Designing a nanobody against an EthD domain-containing protein

The target is an EthD domain-containing protein from Alphaproteobacteria: MIKVISMLKRRADITHQHFSDYWYNIHAPLGNRIAPADALSARYVQNHALTMKGGGEAPYDAVAELYFEDMAAMKRWTDWYHSEAGKPLRDDELNFMDVSQRVIVVTDERVMRDNLTERLAALKGASK

The starting nanobody, numbered sequentially along its chain, is: EVQLVESGGGLVQAGGSLRLSCVASGIISDDDAMAWYRQPPGNERDWVATIYGEATAYADSVKGRFTVSRDNAKNTLYLQMNSLEPEDTATYYCWDIRRNIWGQGTLVTVSS

In silico complex, binder last:
């Protein structure tokens, strides 16, 4: 299993909220609509930067996570993304993000602990 | 070379409605992401709404009250503003995001 992690920065001339809502409501749905089913990642997660108390400008506005079964699955996505068919998605990046600041890391995820589902369920039950 | 001209601003009482128009001198299409921003008196420009194709996004402060739309045959972007509040008082600008072209603005004043 391969996880591609991307750090995204907004255009200097838009707000963080504009970036976040564009990405969630416009850009990601565009990609899901135009990409072939066999090119899409198995899981796509958006992480939107929160405003932290006492913090300055965050270095990035978001972290994207794309999950692929293997390198072959990732290659189908990257081949489509860089093809002529992927151009509408690449062009749309220019409407909300600064592509020059994007950082991409291809990773092998190693889970060291996973009690999240159980702990969220306990929290929901306690609030009753 | 595209120019954007906003219109439809004016004085309206709280709870009222206005429809703003933004007419482009060149061709705009579904491939052009277009936005509305507003600048309250003495403040910075705030994002209001964005449209790309049929997809839309709204600032939390206007969600459910404002609707952005476009008519490509008329090269026109619209902002329907309902349930107006005094806090909506601002100069409203349309923006062609990719071309980085702003209109000159139309003033909306909402009185209590």
């Amino acid at each position: 299993m391969i996880k591609v992690i991307s750090m995204l920065k907004r255009r200097a001339d838009i707000t963080h909220q504009h970036f976040s809502d564009y990405w969630y409501n416009i850009h990601a749905p565009l990609g899901n609509r135009i990409a072939p089913a066999d090119a899409l990642s198995a899981r796509y997660v958006q992480n939107h930067a929160l405003t932290m108390k006492g913090g300055g400008e965050a270095p990035y506005d978001a972290v994207a996570e794309l999950y692929f079964e293997d390198m072959a699955a990732m290659k189908r996505w990257t081949d489509w993304y860089h093809s002529e068919a992927g151009k509408p998605l690449r062009d749309d990046e220019l409407n909300f993000m600064d592509v020059s600041q994007r950082v991409i890391v291809v990773t092998d995820e190693r889970v060291m602990r996973d009690n999240l589902t159980e702990r969220l369920a306990a929290l929901k039950g306690a609030s009753k | 070379e595209v120019q954007l001209v906003e219109s439809g601003g004016g004085l309206v009482q709280a709870g009222g409605s206005l429809r703003l128009s933004c007419v482009a001198s060149g061709i705009i299409s579904d491939d052009d992401a277009m936005a509305w921003y507003r600048q309250p008196p003495g403040n910075e420009r705030d994002w209001v709404a964005t449209i790309y194709g049929e997809a839309t996004a709204y600032a939390d402060s206007v969600k459910g009250r404002f609707t952005v739309s476009r008519d490509n045959a008329k090269n026109t972007l619209y902002l329907q503003m309902n349930s107006l509040e005094p806090e909506d008082t601002a100069t409203y600008y349309c923006w062609d995001i990719r071309r980085n072209i702003w209109g000159q603005g139309t003033l909306v004043t909402v009185s209590s």

Every structure and binding outcome here comes from computation, not experiment.

Is binding impaired by T56R in the binder's CDR2? Yes, it is predicted to suffer badly. Thr56 only grazes the target's Asn25 and Ile26, and with arginine the model finds no reliable placement for the binder. Such light contacts do not explain so large a loss. The starting design remains the template, the best design so far, on which each step builds.

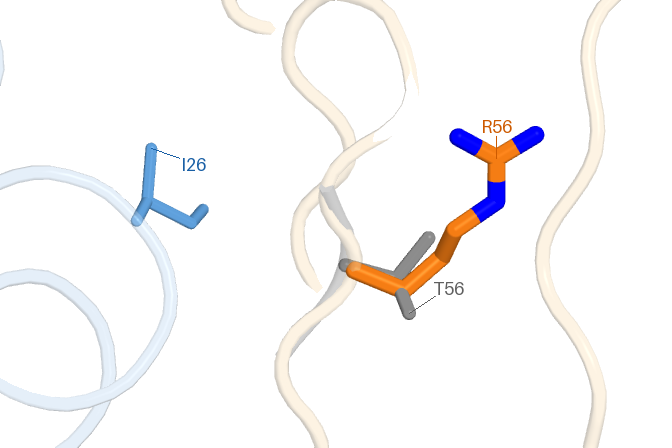
T56R beside target Ile26, with the old side chain gray, the new one orange and target residues blue. Here and below, any dashes link polar atoms that lie close in one sampled model; the text counts only contacts that most of the models share.

Would ordering T56N with A59D, both in CDR2, give us a better binder? No, a worse one is predicted. Asn56 stays as peripheral as threonine. Asp59 brushes the target's Gln17, as alanine does, and also Asp21, where like charges may repel. The binder's Ala57 gains contact with target Asn25, but the pair is dropped.

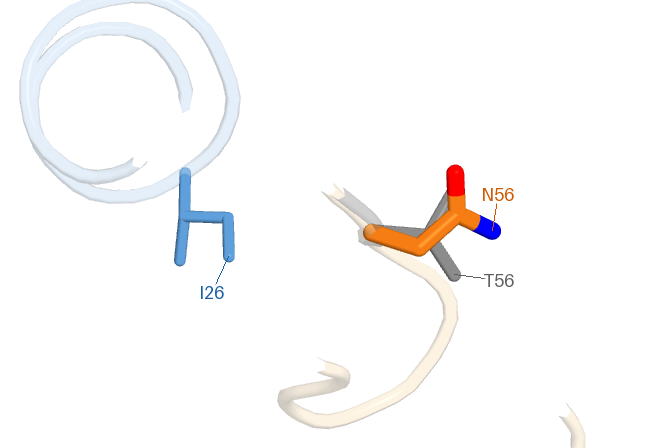
T56N beside target Ile26.

If the CDR2 edits A55D and A57N were adopted, would they be worth keeping? No, modelled binding declines sharply. Ala55 rests against the target's Ile26 and Ala57 against its Asp21, whereas the variant has no dependable pose. A carboxylate may be a poor neighbor for hydrophobic Ile26, though either edit could be responsible.

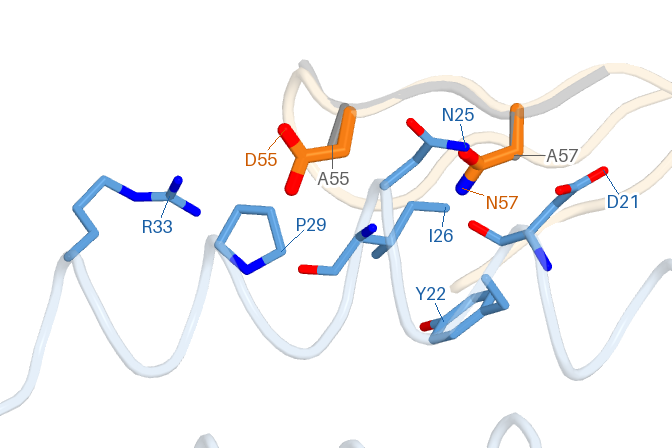
A55D and A57N, overlaid on the earlier pose, near target Asp21, Asn25 and Ile26.

Relative to the template, would A33E in CDR1 with Y58H in CDR2 be expected to raise or lower binding? Lower it, and by a lot. Ala33 sits against the target's Asn95, while Tyr58 just skims its Asp21. The edited binder cannot be placed with confidence, perhaps because glutamate brings bulk and charge near the target's acidic Asp92.

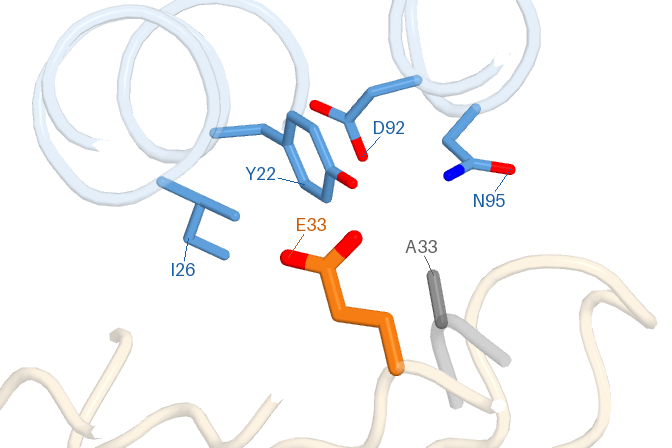
A33E among target Tyr22, Ile26, Asp92 and Asn95.

Is binding impaired by A55M in CDR2? Not at all; it is predicted to improve. Alanine reaches only the target's Ile26, but methionine extends to Leu30 too. Its flexible, nonpolar chain probably covers more of this hydrophobic patch, outweighing the contact lost between binder Tyr52 and target Asp92. This step gives the new template.

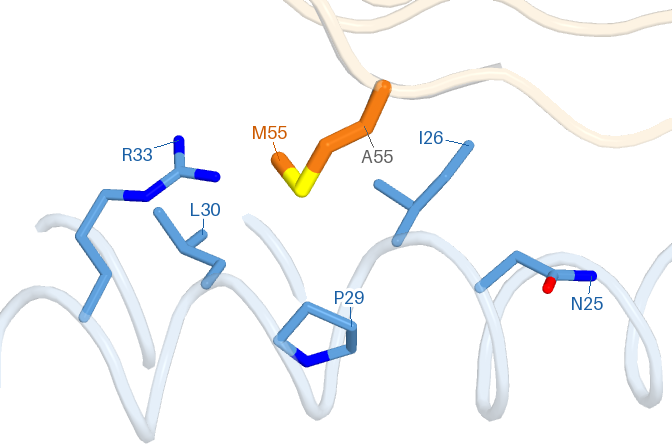
A55M near target Ile26, Pro29 and Leu30.

Would ordering Y52F with A57F, both in CDR2, get us a better binder? No, the prediction is for a worse one. Tyr52 lies against the target's Ile26 and Leu30, but Phe52 only grazes Tyr22. Phe57 gives up alanine's contact with target Asp21 and finds no lasting partner. The binder shifts, losing the hydrogen bond from its framework Tyr37 to target His18, so the new ring at 57 may simply not fit.

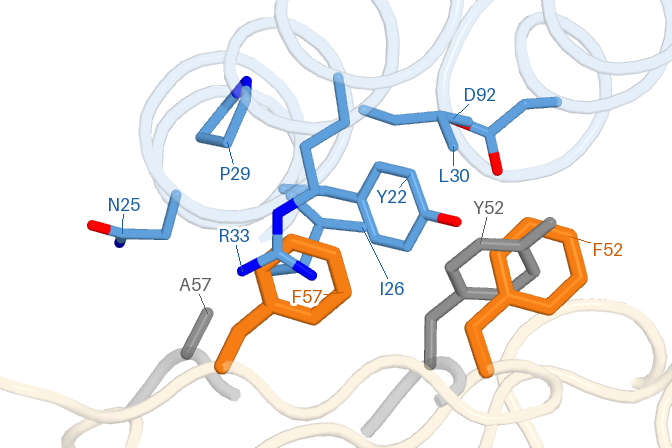
Y52F and A57F near target Tyr22, Ile26 and Leu30.

If W95N in CDR3 were adopted, would it be worth keeping? No, computed binding declines. The binder's tryptophan covers the target's loop residues Arg11, Asp13 and Ile14, while asparagine holds no stable contact. Gains elsewhere, including a hydrogen bond from binder Trp47 to target His18, apparently cannot replace that broad ring.

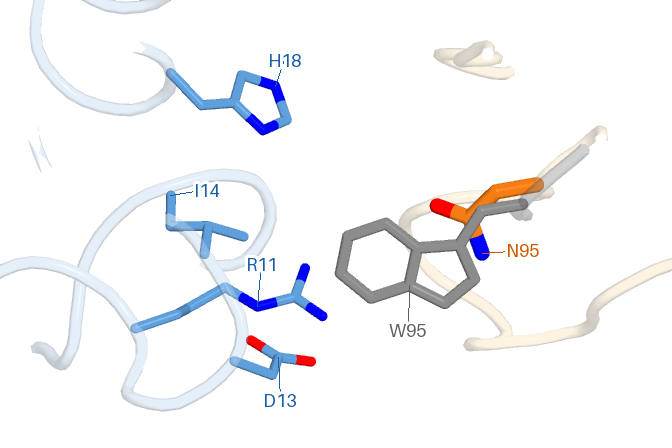
W95N beside target Arg11, Asp13 and Ile14.

Would A33L in CDR1 with R98K in CDR3 be expected to raise or lower binding? Lower it, steeply. In the template, Ala33 nestles against the target's Tyr22 and Asn95, and Arg98 hydrogen-bonds to the backbone of its Asp91. No trustworthy pose emerges for the variant. Leucine may crowd its site, and lysine keeps arginine's charge without its branched hydrogen-bonding tip, but this step cannot separate the two.

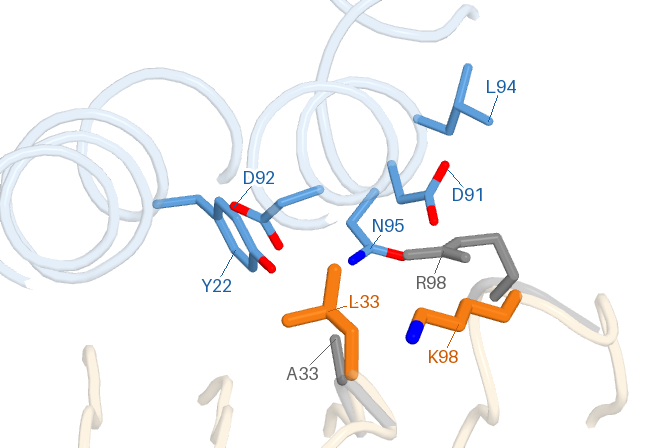
A33L and R98K, overlaid on the earlier pose, near target Tyr22, Asp91 and Asn95.

Is binding impaired by Y52K with A57V, both in CDR2? No, it is enhanced in the prediction. Lys52 gives up tyrosine's contact with the target's Leu30, but keeps Ile26 and forms a salt bridge with Asp92. Val57 retains target Asp21 and adds Asn25 and Ile26. Charge pairing and a modest gain in bulk could both help, and the edits enter the template together.

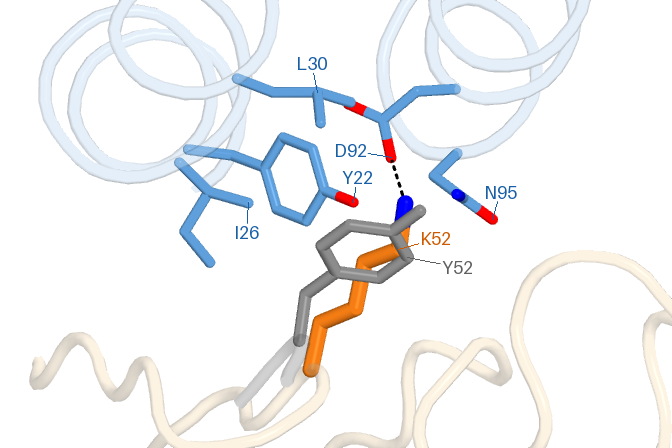
Y52K near target Ile26, Leu30 and Asp92.

Would ordering T50P with Y58N, both in CDR2, give us a better binder? No, a far worse one, by the model's estimate. Thr50 hydrogen-bonds to the target's His18 and leans on Tyr22. Proline touches Tyr22 and Ile26 but has no hydroxyl for that bond, and binder Tyr37 loses its hydrogen bond to the backbone of target Thr15. Asn58 is as marginal as tyrosine, which makes proline the likelier cause.

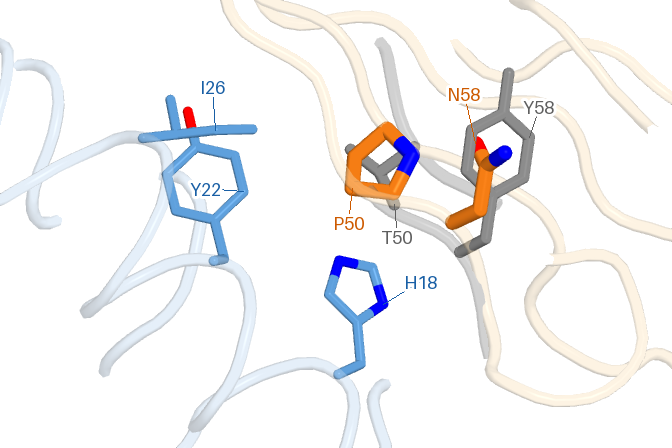
T50P and Y58N, with target His18, Tyr22 and Ile26.

If A35G in CDR1 and T50S in CDR2 were adopted, would they be worth keeping? No, predicted binding falls heavily. Ser50 preserves the hydrogen bond to the target's His18 but loses Tyr22, and Gly35 loses alanine's faint touch on His18. Each edit removes a methyl group, which may loosen the fit. The hydrogen bond alone is evidently not enough.

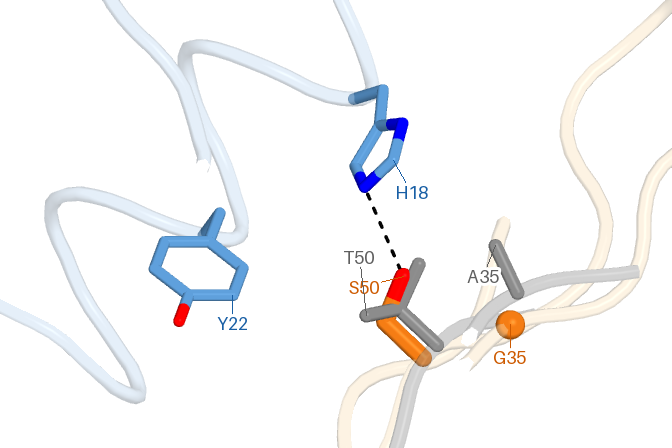
A35G and T50S beside target His18 and Tyr22.

Against the template, would the CDR2 edits K52S and M55Y be expected to raise or lower binding? Lower it, by a wide margin. Ser52 loses both Ile26 and the salt bridge to Asp92 on the target. Where methionine meets target Ile26 and Pro29, Tyr55 meets Ile26 and Arg33 and hydrogen-bonds to the Asn25 backbone. The binder also moves, and its Tyr37 trades bonds to target Thr15 and His18 for one to Asp21. The new contacts seem not to repay the old.

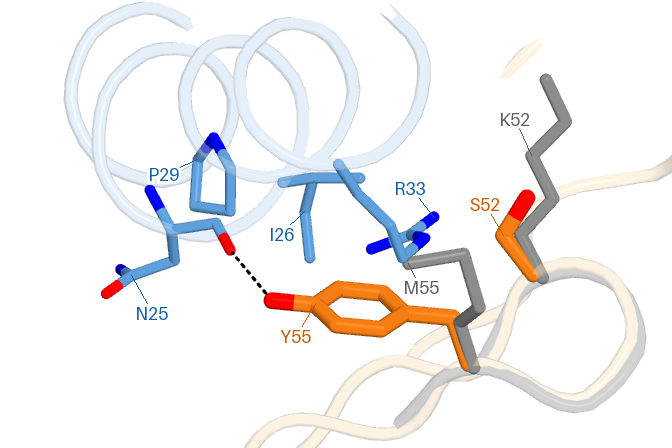
K52S and M55Y, with the old binder overlaid on the new pose, near target Asn25, Ile26 and Arg33.

Is binding impaired by A33W in CDR1 with R98Y in CDR3? Yes, severely, according to the model. Ala33 fits against the target's Tyr22 and Asn95, and Arg98 against its Asp91, but the variant has no credible pose. Tryptophan is probably too large for the site, and tyrosine removes a positive charge beside an acidic residue.

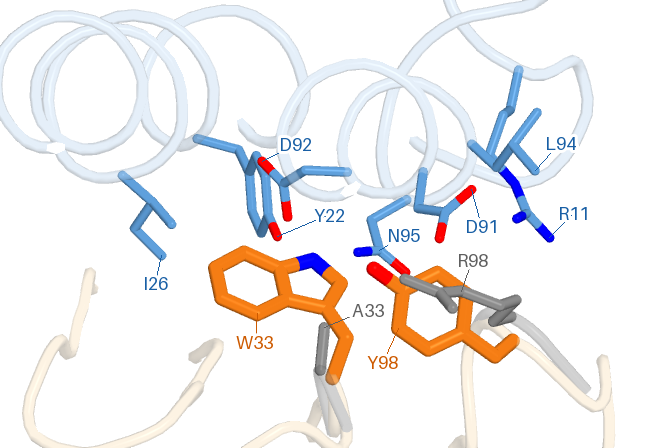
A33W and R98Y, overlaid on the earlier pose, near target Tyr22, Asp91 and Asn95.

Would ordering K52R in CDR2 give us a better binder? No, it is predicted to be worse. Arginine keeps the target's Ile26 and the salt bridge to Asp92, and even adds Leu30, but its charge comes close to the target's Arg33. That repulsion may explain the decline, along with lost contacts from binder Tyr37 to target Thr15 and binder Arg98 to target Asp91.

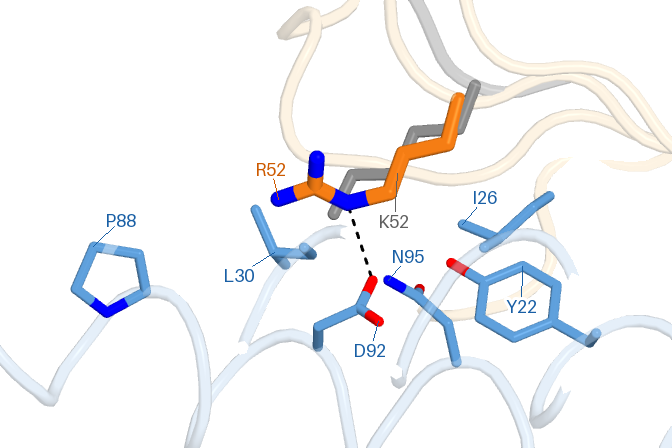
K52R near target Ile26, Leu30 and Asp92.

If T50H in CDR2 and I97P in CDR3 were adopted, would they be worth keeping? No, computed binding drops a long way. His50 touches the target's Tyr22 and Ile26 but lacks threonine's bond to His18. Pro97 keeps the backbone hydrogen bond to target Arg11 while exchanging Asn95 for Tyr22. Binder Tyr37 lets go of target Thr15 and His18 and bonds to Asp21 instead, suggesting that the arrangement around His18 is hard to replace.

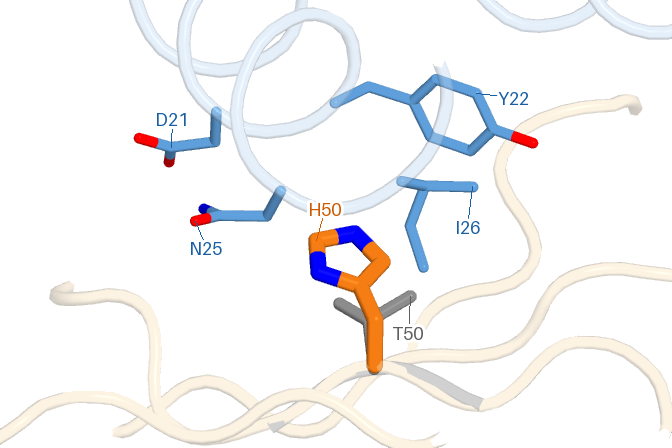
T50H, with the old binder overlaid on the new pose, near target Asp21, Tyr22 and Ile26.

Would A33L alone in CDR1 be expected to raise or lower binding? Lower it, and greatly. Leucine touches the same target residues as alanine, Tyr22 and Asn95, but CDR3 suffers: Ile97 loses target Arg11 and Asn95, and Arg98 loses Asp91. The extra bulk probably pries that loop away, consistent with the decline in every variant that enlarges position 33.

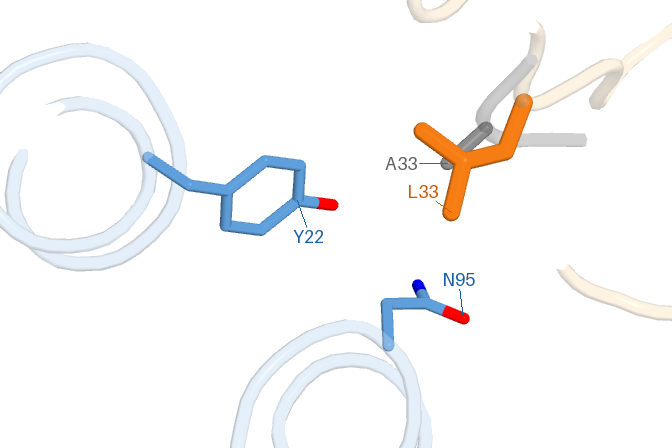
A33L beside target Tyr22 and Asn95.

Is binding impaired by Y58A in CDR2 with N100K in CDR3? Not at all; the model has it improving. Ala58 skims the target's Asp21 much as tyrosine does. Asn100 brushes target Arg11 and Asp13, while Lys100 sits near the like charge of Arg11. These contacts do not explain the gain, and neither edit can be credited alone, but both join the template.

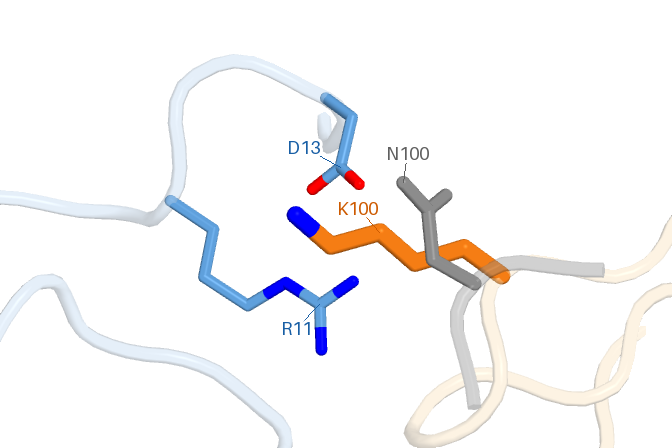
N100K beside target Arg11 and Asp13.

The best design overall carries Y52K, A55M, A57V, Y58A and N100K. It has a confidently modelled interface and is predicted to bind far better than the start: EVQLVESGGGLVQAGGSLRLSCVASGIISDDDAMAWYRQPPGNERDWVATIKGEMTVAADSVKGRFTVSRDNAKNTLYLQMNSLEPEDTATYYCWDIRRKIWGQGTLVTVSS

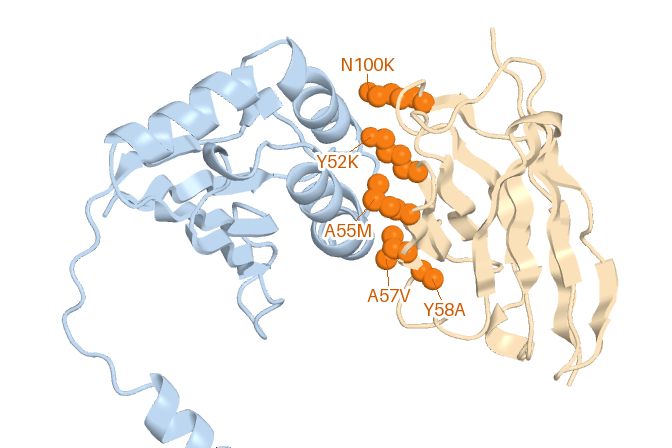
The final complex, with the target pale blue, the binder pale orange and side chains that differ from the start as orange spheres.

What does this target want from a binder? Around its His18, the predictions favor the framework aromatics Tyr37 and Trp47, together with Thr50, which offers a hydroxyl to His18 and packing to Tyr22. Around its Ile26, they favor a flexible hydrophobic side chain at binder position 55 and, as a pair, compact valine at 57 with lysine at 52 reaching target Asp92. In CDR3, they favor a large ring at 95 over target Asp13 and Ile14. The best design also retains Ile97, whose backbone bonds to target Arg11, and Arg98, which bonds to target Asn95 and the Asp91 backbone.

The predictions disfavor anything larger than alanine at binder position 33, arginine at 52 or 56, and changes that disturb the contacts with target His18. Replacements for Thr50, aspartate at 55 and aromatic rings at 55 or 57 also fare poorly, though each is seen only alongside another edit.